Mutating a minibinder against an Actinomycetes ferredoxin

The starting design is a 91-residue minibinder that rests mainly its first and fourth helices against a helical surface of its target, a ferredoxin from Actinomycetes. All structures and binding effects described here are computed; none has been measured.

Target sequence: MTTATTTTLPDTDDCCPVCGEHFSDPHGPGCPNTPAVDDEEDRAQQARLHAQYEQRAARYWVGAERARAEGDTGHAAELEDLAGQCQQWAIEALTASTTD

Starting binder: SMRSRLQKFIKMMALTLMVYAGVSRKERRRRMKEVRKAVESMSDEELIRLMESLISELKKLVKKHPSPTLEAFYKNSQSFLEEFRRARAAA

Here is the predicted structure of the unmutated complex.
């Protein structure tokens, strides 16, 4: 991989200079230094993140419906905000793993 | 406010529909800037019509790609629009 990014001073020899992860650990999402084998692991990690945020979003949407049915409009609005944020994060995780 | 919540639903529906339509991340960011500006200038009546149109598109999406999140989001969007209409009728 070409080092088109601005060179940064490495703080340790055992950590990736771009994402900061230790070389025995998976690189951060979208790290350009990810080996080809780690592409499948990165895709698996993004899929797990997507599933977690999607489950969380679903629970918050269900909670918002419940709060609305009980007449607690303030609580419904709070849950709507959390659900929307989680859904946006699920979308970002999905598109990061399936770009193209 | 009820208007702010309506705007948030519209923005999330627009984003969700673009993602499933395959709109690139760069183009989504560009279009979302326009969506944010547009909803700030729309009347309540215009927002309601836009919400109805987006709910119709979301229904098609849920049929094509069923998931608990999209189904719950669709139900919440419908329920909120009904809530918004009731609040306006009471004012």
């Amino acid at each position: 991989m070409t080092t088109a990014t601005t060179t940064t001073l490495p703080d340790t020899d055992d950590c990736c200079p771009v994402c900061g992860e230790h070389f025995s650990d998976p690189h951060g999402p979208g790290c350009p230094n990810t080996p080809a084998v780690d592409d499948e692991e990165d895709r698996a990690q993004q899929a797990r993140l997507h599933a977690q945020y999607e489950q969380r979003a679903a629970r918050y949407w269900v909670g918002a419906e419940r709060a609305r049915a009980e007449g607690d409009t303030g609580h419904a609005a709070e849950l709507e905000d959390l659900a929307g944020q989680c859904q946006q994060w699920a979308i970002e995780a999905l598109t990061a793993s399936t770009t193209d | 406010s009820m208007r702010s919540r309506l705007q948030k639903f519209i923005k999330m529906m627009a984003l969700t529909l673009m993602v499933y339509a395959g709109v690139s991340r760069k183009e989504r960011r560009r279009r979302m800037k326009e969506v944010r500006k547009a909803v700030e200038s729309m009347s309540d009546e215009e927002l309601i019509r836009l919400m109805e149109s987006l709910i119709s598109e979301l229904k098609k999406l849920v049929k094509k790609h069923p998931s608990p999140t999209l189904e719950a989001f669709y139900k919440n969007s419908q329920s909120f629009l009904e809530e918004f209409r009731r609040a306006r009728a009471a004012a």

Binder helix 1 runs from salt bridges with target Glu80 and Asp81 to nonpolar contacts with target Ile91. Helix 4 crosses target Glu54, Trp61, Glu65 and Arg68, while helix 2 reaches target Thr95. Each mutant is built from and compared with the parent sequence, the best binder so far. Mutated residues always belong to the binder.

Thr69, in helix 4, lies against target Glu54 and hydrogen-bonds to its backbone. In which direction does Thr69 to Phe shift predicted affinity?

Result: Upward, and this mutant becomes the parent sequence. The ring trades the hydrogen bond for packing against target Glu54, Ala57, Trp61 and Gln87, probably filling space that threonine leaves open.

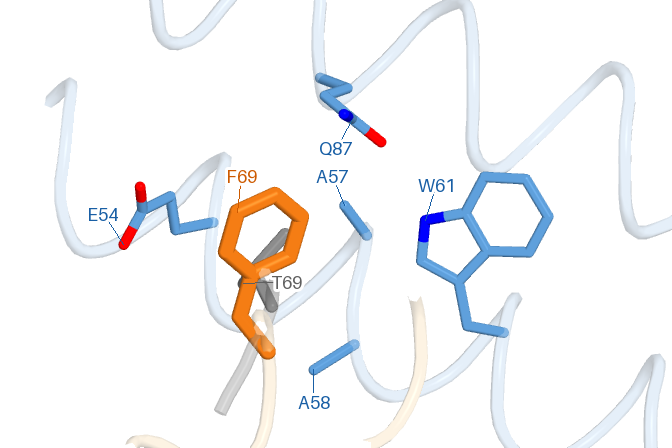
Thr69 to Phe, with the old side chain gray, the new one orange, and target Glu54, Ala57, Trp61 and Gln87 blue. The close-ups each come from a single predicted structure, whose polar contacts are dashed; the text counts only contacts that most of the models share.

Phe9 touches target Trp61 and Glu80, Met12 covers target Gly84, and Phe73 meets target Trp61 and Gln87. Will Phe9 to Gln, Met12 to Asp and Phe73 to Trp let the binder engage more strongly?

Result: No, about as strongly in the prediction, so the parent stays. Trp73 keeps the old ring's partners, Gln9 hydrogen-bonds to target Glu80, and Asp12 makes little contact. New contacts from binder Tyr20 may offset losses such as binder Lys8's salt bridge.

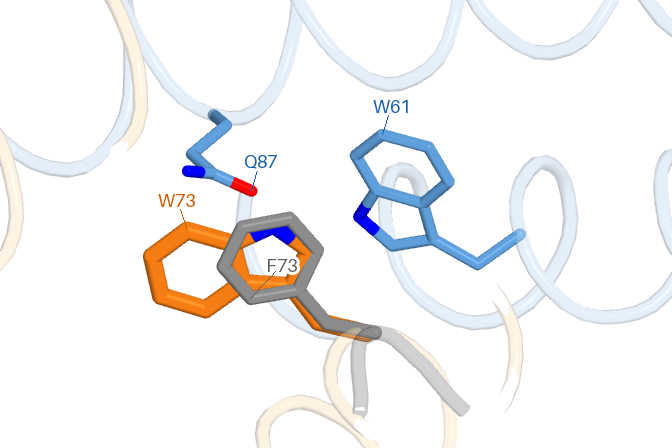
Phe73 to Trp beside target Trp61 and Gln87.

Arg5 forms a salt bridge with target Glu80, Glu83 forms one with target Arg68, and Val19 touches target Ile91. True or false: Arg5 to Ile, Val19 to Ile and Glu83 to Tyr would cost some binding.

Result: True, the predicted loss is large, and the binder cannot be placed reliably. Removing both charge pairs may be responsible, though no mutation is isolated.

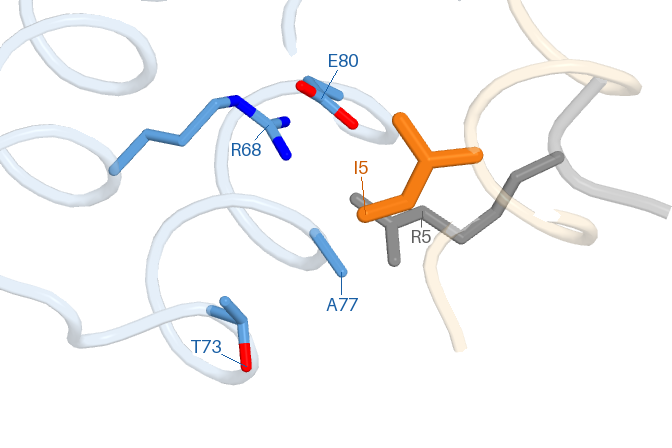
Arg5 to Ile near target Arg68, Ala77 and Glu80.

Lys26, in helix 2, only grazes target Asp100. Suppose Lys26 to Arg were present. Would the binder be poorer?

Result: No, it is predicted to be about as good. Arginine finds no lasting partner, suggesting a peripheral position.

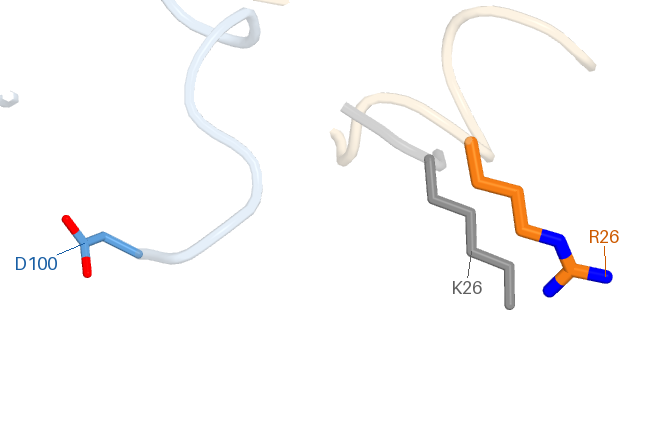
Lys26 to Arg with target Asp100.

In helix 4, Asn76 hydrogen-bonds to the target's Arg68 and Trp61 backbone, and Ser79 to target Glu65. Would Asn76 to Phe and Ser79 to Asn, with Arg5 to Leu at the bridge to target Glu80, hurt the binder's grip?

Result: Yes, modelled binding weakens greatly. Phe76 contacts a broad patch around target Trp61 and Arg68, and Asn79 keeps the hydrogen bond, but Leu5 disengages. The added bulk or the lost polar pairings could be to blame.

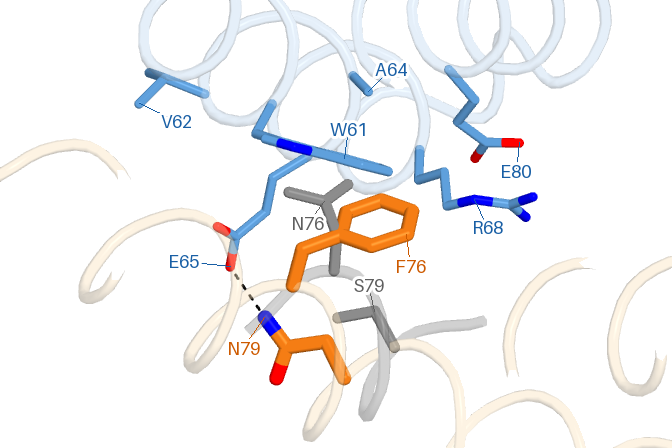
Asn76 to Phe and Ser79 to Asn facing target Trp61, Glu65 and Arg68.

Phe69 sits among target Glu54, Ala57, Trp61 and Gln87. Which way does Phe69 to Arg move affinity?

Result: Sharply downward, by prediction. Arginine forms a salt bridge with target Glu54, but the binder shifts and its Thr16 loses a hydrogen bond to target Gln87. A charge pair apparently cannot replace the ring's packing.

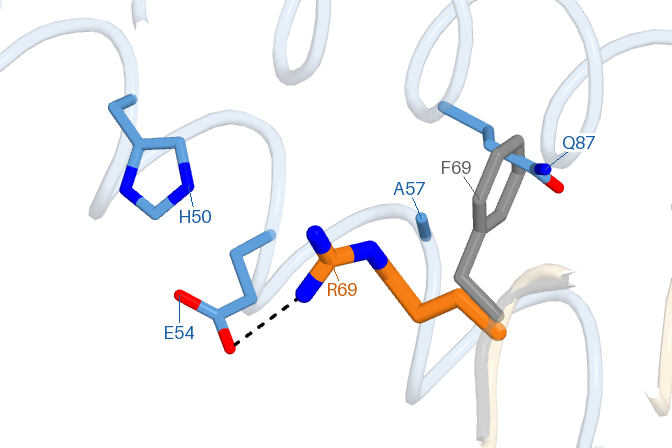
Phe69 to Arg near target Glu54 and Gln87, with the old binder overlaid on the new pose.

Lys26 has only marginal contact with target Asp100. Will Lys26 to Tyr make the binder engage more strongly?

Result: No, expected binding is similar. Like arginine, tyrosine makes no steady contact here, so its ring probably has nothing to cover.

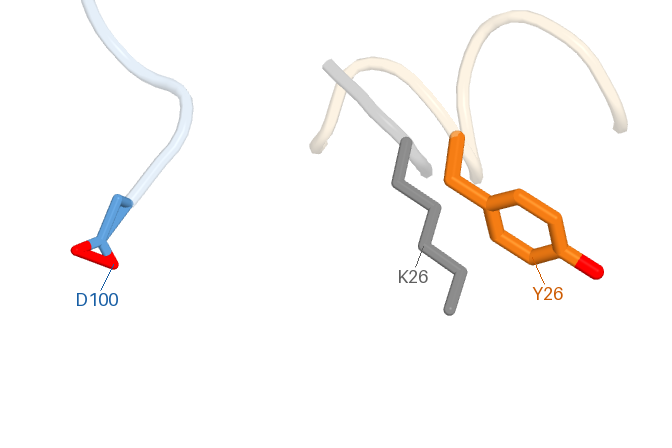
Lys26 to Tyr with target Asp100.

Phe9 rests on target Trp61 and Glu80, Arg28 skims target Ile91, and Ala72 skims target Ala58, Trp61 and Val62. True or false: Phe9 to Gln, Arg28 to Glu and Ala72 to Ile would sacrifice binding.

Result: True, computed binding falls steeply, leaving no dependable arrangement. Gln9 is tolerated in an earlier mutant, so suspicion falls on crowding by Ile72 or on Glu28 approaching an acidic target.

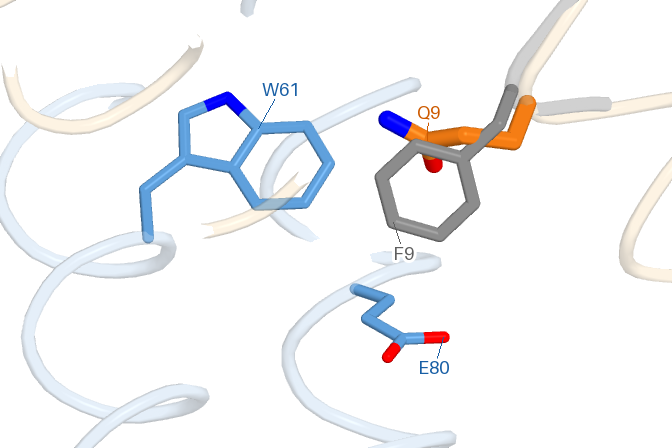
Phe9 to Gln by target Trp61 and Glu80, with the mutant overlaid on the parent's pose.

Suppose Phe69 to Pro replaced the ring that spans target Glu54, Ala57, Trp61 and Gln87. Would the binder be poorer?

Result: Yes, far poorer in the model. Proline touches only target Glu54 and Ala58, and seems too compact to reach across to target Gln87.

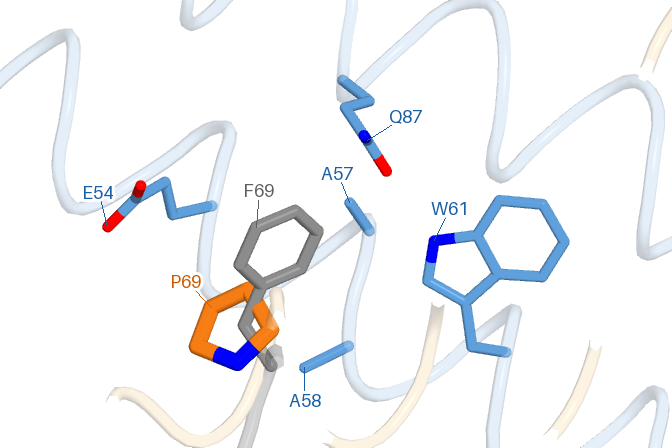
Phe69 to Pro among target Glu54, Ala58, Trp61 and Gln87.

Val19 touches target Ile91, while Arg25 and Glu83 pair with target Asp100 and Arg68, respectively. Would Val19 to Phe, Arg25 to Lys and Glu83 to Asp hurt the grip?

Result: No, binding is predicted to hold steady. Phe19 adds contact with target His50, Lys25 bonds to the backbone of target Glu92 and Thr95, and Asp83 keeps its salt bridge. Preserving each side chain's character may explain the tolerance.

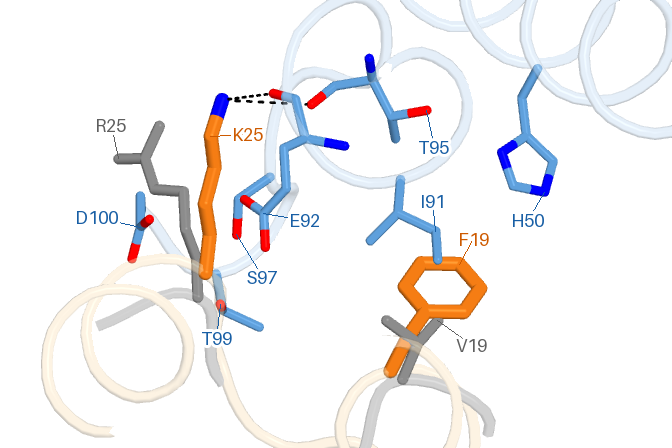
Arg25 to Lys and Val19 to Phe near target His50, Ile91, Glu92 and Thr95.

Arg25 pairs with target Asp100, and both Asn76 and Glu83 engage target Arg68. In which direction do Arg25 to Lys, Asn76 to Ser and Glu83 to Gln shift affinity?

Result: Neither; predicted affinity is about unchanged. Both salt bridges go, but binder Ser76 and Ser79 hydrogen-bond to target Arg68, which may compensate.

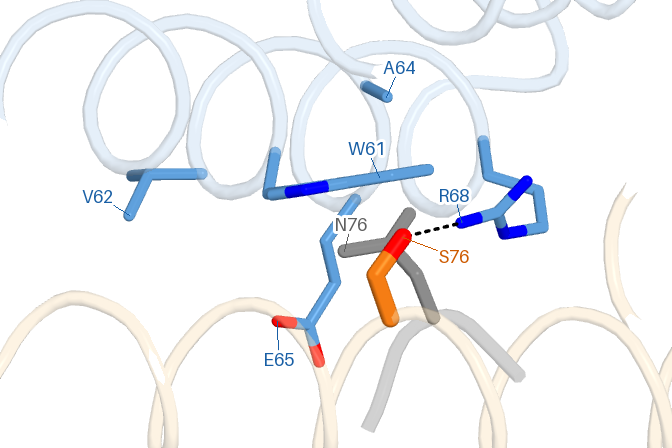
Asn76 to Ser beside target Trp61, Glu65 and Arg68.

Phe9 meets target Trp61 and Glu80; in helix 2, Arg25 pairs with target Asp100 and Arg28 brushes target Ile91. Will Phe9 to Trp, Arg25 to Leu and Arg28 to His strengthen engagement?

Result: No, modelled binding is much weaker. Trp9 keeps the same partners and Leu25 touches target Thr95, but binder Arg5 leaves target Ala77 and binder Lys8 loses target Asp81. The larger ring may be displacing helix 1.

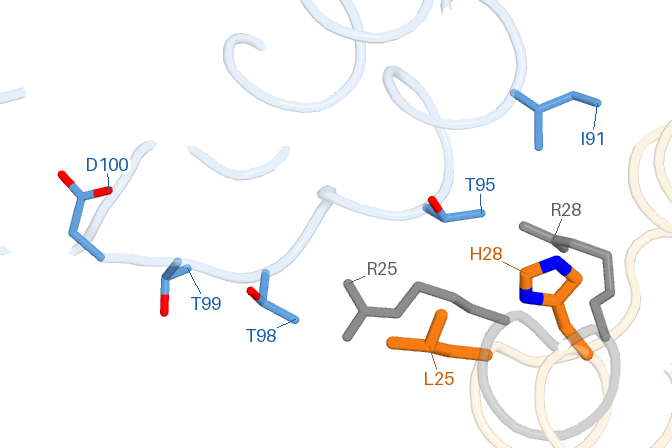
Arg25 to Leu and Arg28 to His near target Ile91, Thr95 and Asp100.

Phe69 contacts target Glu54, Ala57, Trp61 and Gln87 through packing alone. True or false: Phe69 to His would cost binding.

Result: False, predicted binding is retained, and the parent keeps phenylalanine. Histidine lies against target Glu54, Ala57 and Ala58 and hydrogen-bonds to target Gln87. Another flat ring appears to serve, even a polar one.

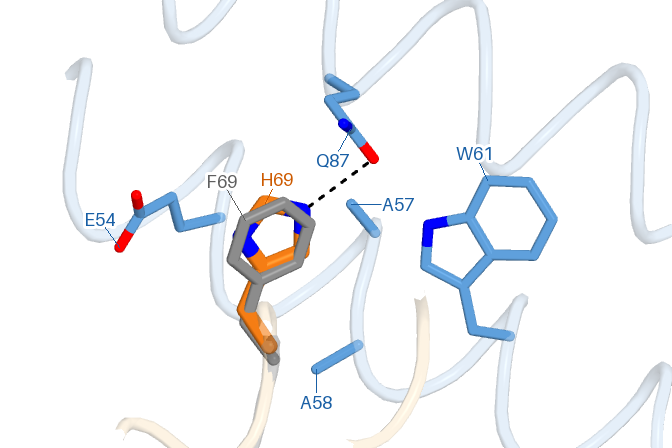
Phe69 to His among target Glu54, Ala57, Ala58 and Gln87.

Arg28 scarcely reaches target Ile91. With Arg28 to Trp, would the binder be poorer?

Result: No, it is expected to be about as good. Tryptophan settles against target Ile91, but this contact may be too exposed to add much.

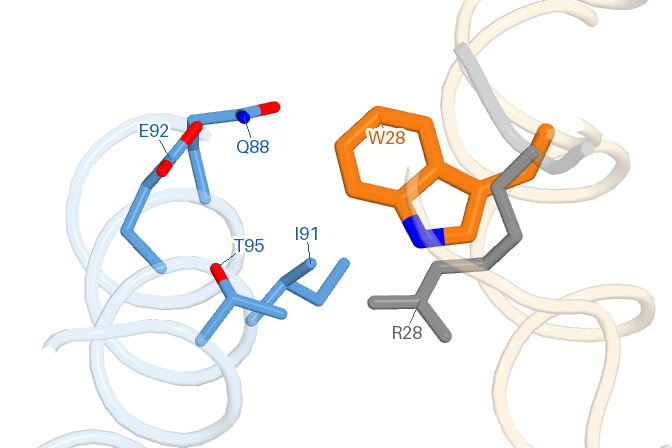
Arg28 to Trp near target Ile91, Glu92 and Thr95.

Would Phe69 to Ile, at the site lined by target Glu54, Ala57, Trp61 and Gln87, loosen the grip?

Result: Yes, predicted binding weakens greatly. Isoleucine keeps those partners except target Trp61, which histidine also gives up, so the contacts alone do not explain the drop. Flat shape probably matters more than hydrophobicity.

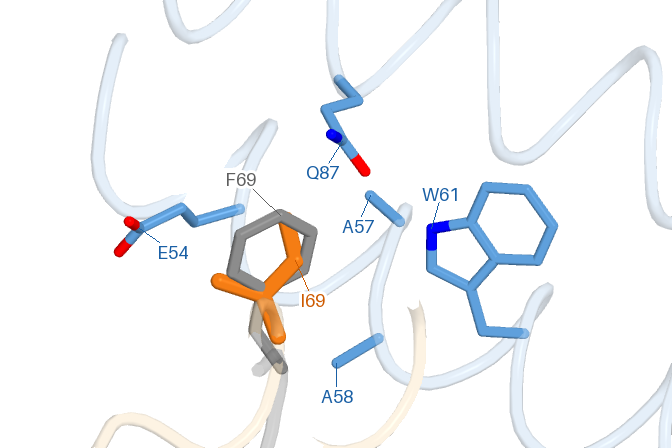
Phe69 to Ile among target Glu54, Ala57, Trp61 and Gln87.

Phe9 and Asn76 both lean on target Trp61, and Lys26 grazes target Asp100. Which way do Phe9 to Ile, Lys26 to Arg and Asn76 to Ser move affinity?

Result: Neither way, as computed. Ile9 still touches target Trp61, and Ser76 preserves hydrogen bonds to that residue's backbone and to target Arg68. Smaller side chains seem sufficient at both positions.

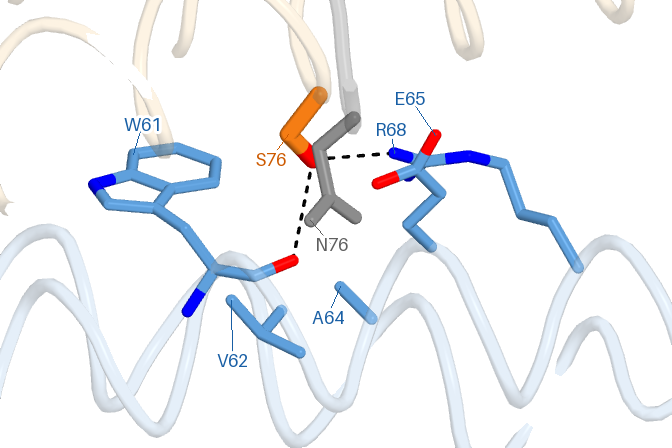
Asn76 to Ser facing target Trp61 and Arg68.

Thr16 hydrogen-bonds to target Gln87, which Phe69 also touches, and Lys75 lies against target Glu65. Will Thr16 to Asn, Phe69 to Tyr and Lys75 to Gly give stronger engagement?

Result: No, the prediction is far weaker. Tyr69 retains the ring's packing and bonds to target Gln87, while Asn16 and Gly75 make only faint contact. The lost Thr16 bond or glycine's tendency to loosen helices could explain this, though tyrosine is not ruled out.

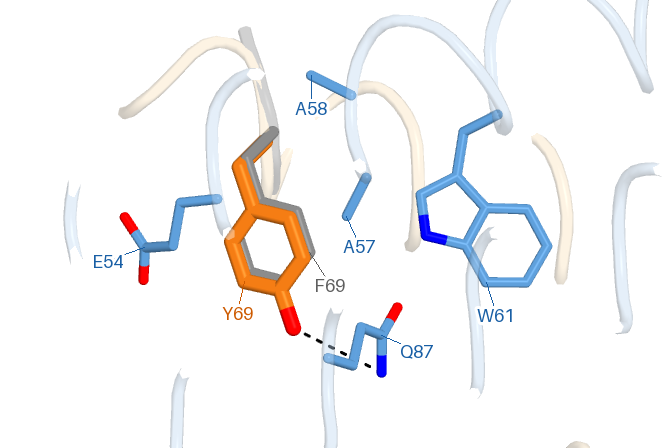
Phe69 to Tyr among target Glu54, Ala57, Trp61 and Gln87.

Phe69, Phe73 and Asn76 all meet target Trp61 from helix 4. True or false: Phe69 to Asn, Phe73 to Glu and Asn76 to Met would cost binding.

Result: True, the computed loss is severe, and the binder's placement becomes uncertain. Exchanging both rings for polar side chains plausibly dismantles the interface's nonpolar center.

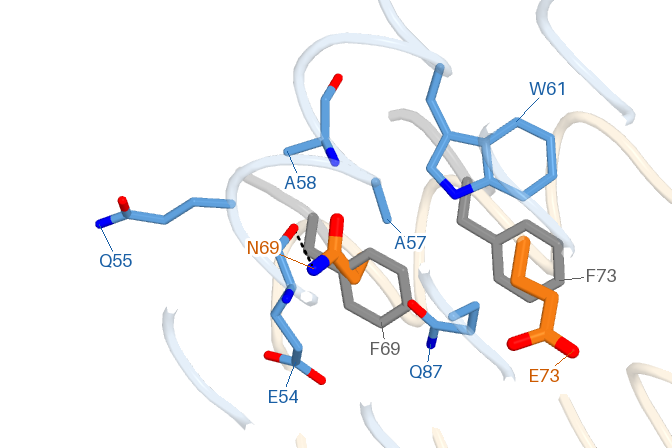
Phe69 to Asn and Phe73 to Glu near target Glu54, Trp61 and Gln87.

Phe9 touches target Trp61 and Glu80, Val19 touches target Ile91, and Asn76 hydrogen-bonds to target Trp61 and Arg68. Suppose Phe9 to Asn, Val19 to Ala and Asn76 to Ala were present. Would the binder be poorer?

Result: No, it is predicted to be better and becomes the parent sequence. Ala76 sits against target Trp61 and Glu65, Ala19 still meets target Ile91, and Asn9 makes little contact. Binder Tyr20 now hydrogen-bonds to target His50 and rests on target Leu94. Smaller side chains may let the helices seat better, but no single mutation can take the credit.

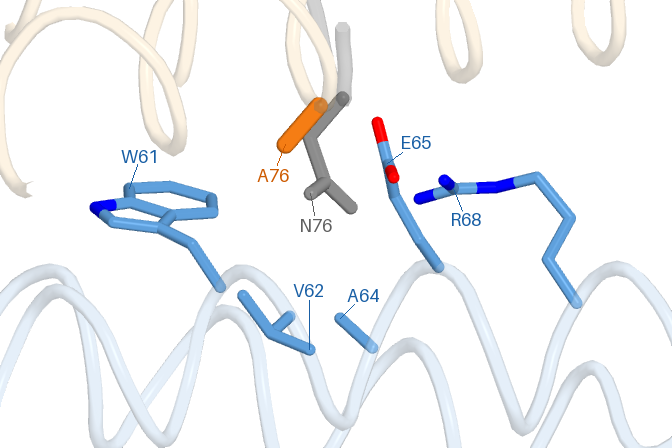
Asn76 to Ala beside target Trp61, Glu65 and Arg68.

The best design overall carries Thr69 to Phe, Phe9 to Asn, Val19 to Ala and Asn76 to Ala. It is predicted to bind better than the start, with a confidently modelled interface.

Final binder: SMRSRLQKNIKMMALTLMAYAGVSRKERRRRMKEVRKAVESMSDEELIRLMESLISELKKLVKKHPSPFLEAFYKASQSFLEEFRRARAAA

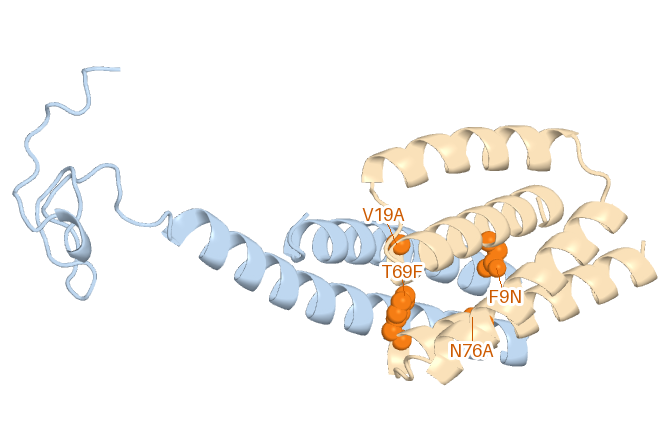
The final complex, with the target pale blue, the binder pale orange and the changed side chains as orange spheres.

The predictions favor a flat ring at binder position 69, against target Glu54, Ala57 and Gln87. Phenylalanine or histidine suits it, whereas arginine, proline and isoleucine each cost a great deal. Evidence for the other central positions comes from combined mutations and is less certain. It favors an aromatic residue at binder position 73 against target Trp61, and a small one at 76, where mutants carrying phenylalanine or methionine fare badly.

On binder helix 1, the favored design keeps Arg5 and Lys8 opposite target Glu80 and Asp81, Thr16 bonded to target Gln87, nonpolar contact with target Ile91, and Tyr20 reaching target His50. Binder position 9 needs no ring, and the single mutations at 26 and 28 make little predicted difference. The models argue for caution about removing Arg5, enlarging positions 9 or 72, or putting glycine in helix 4.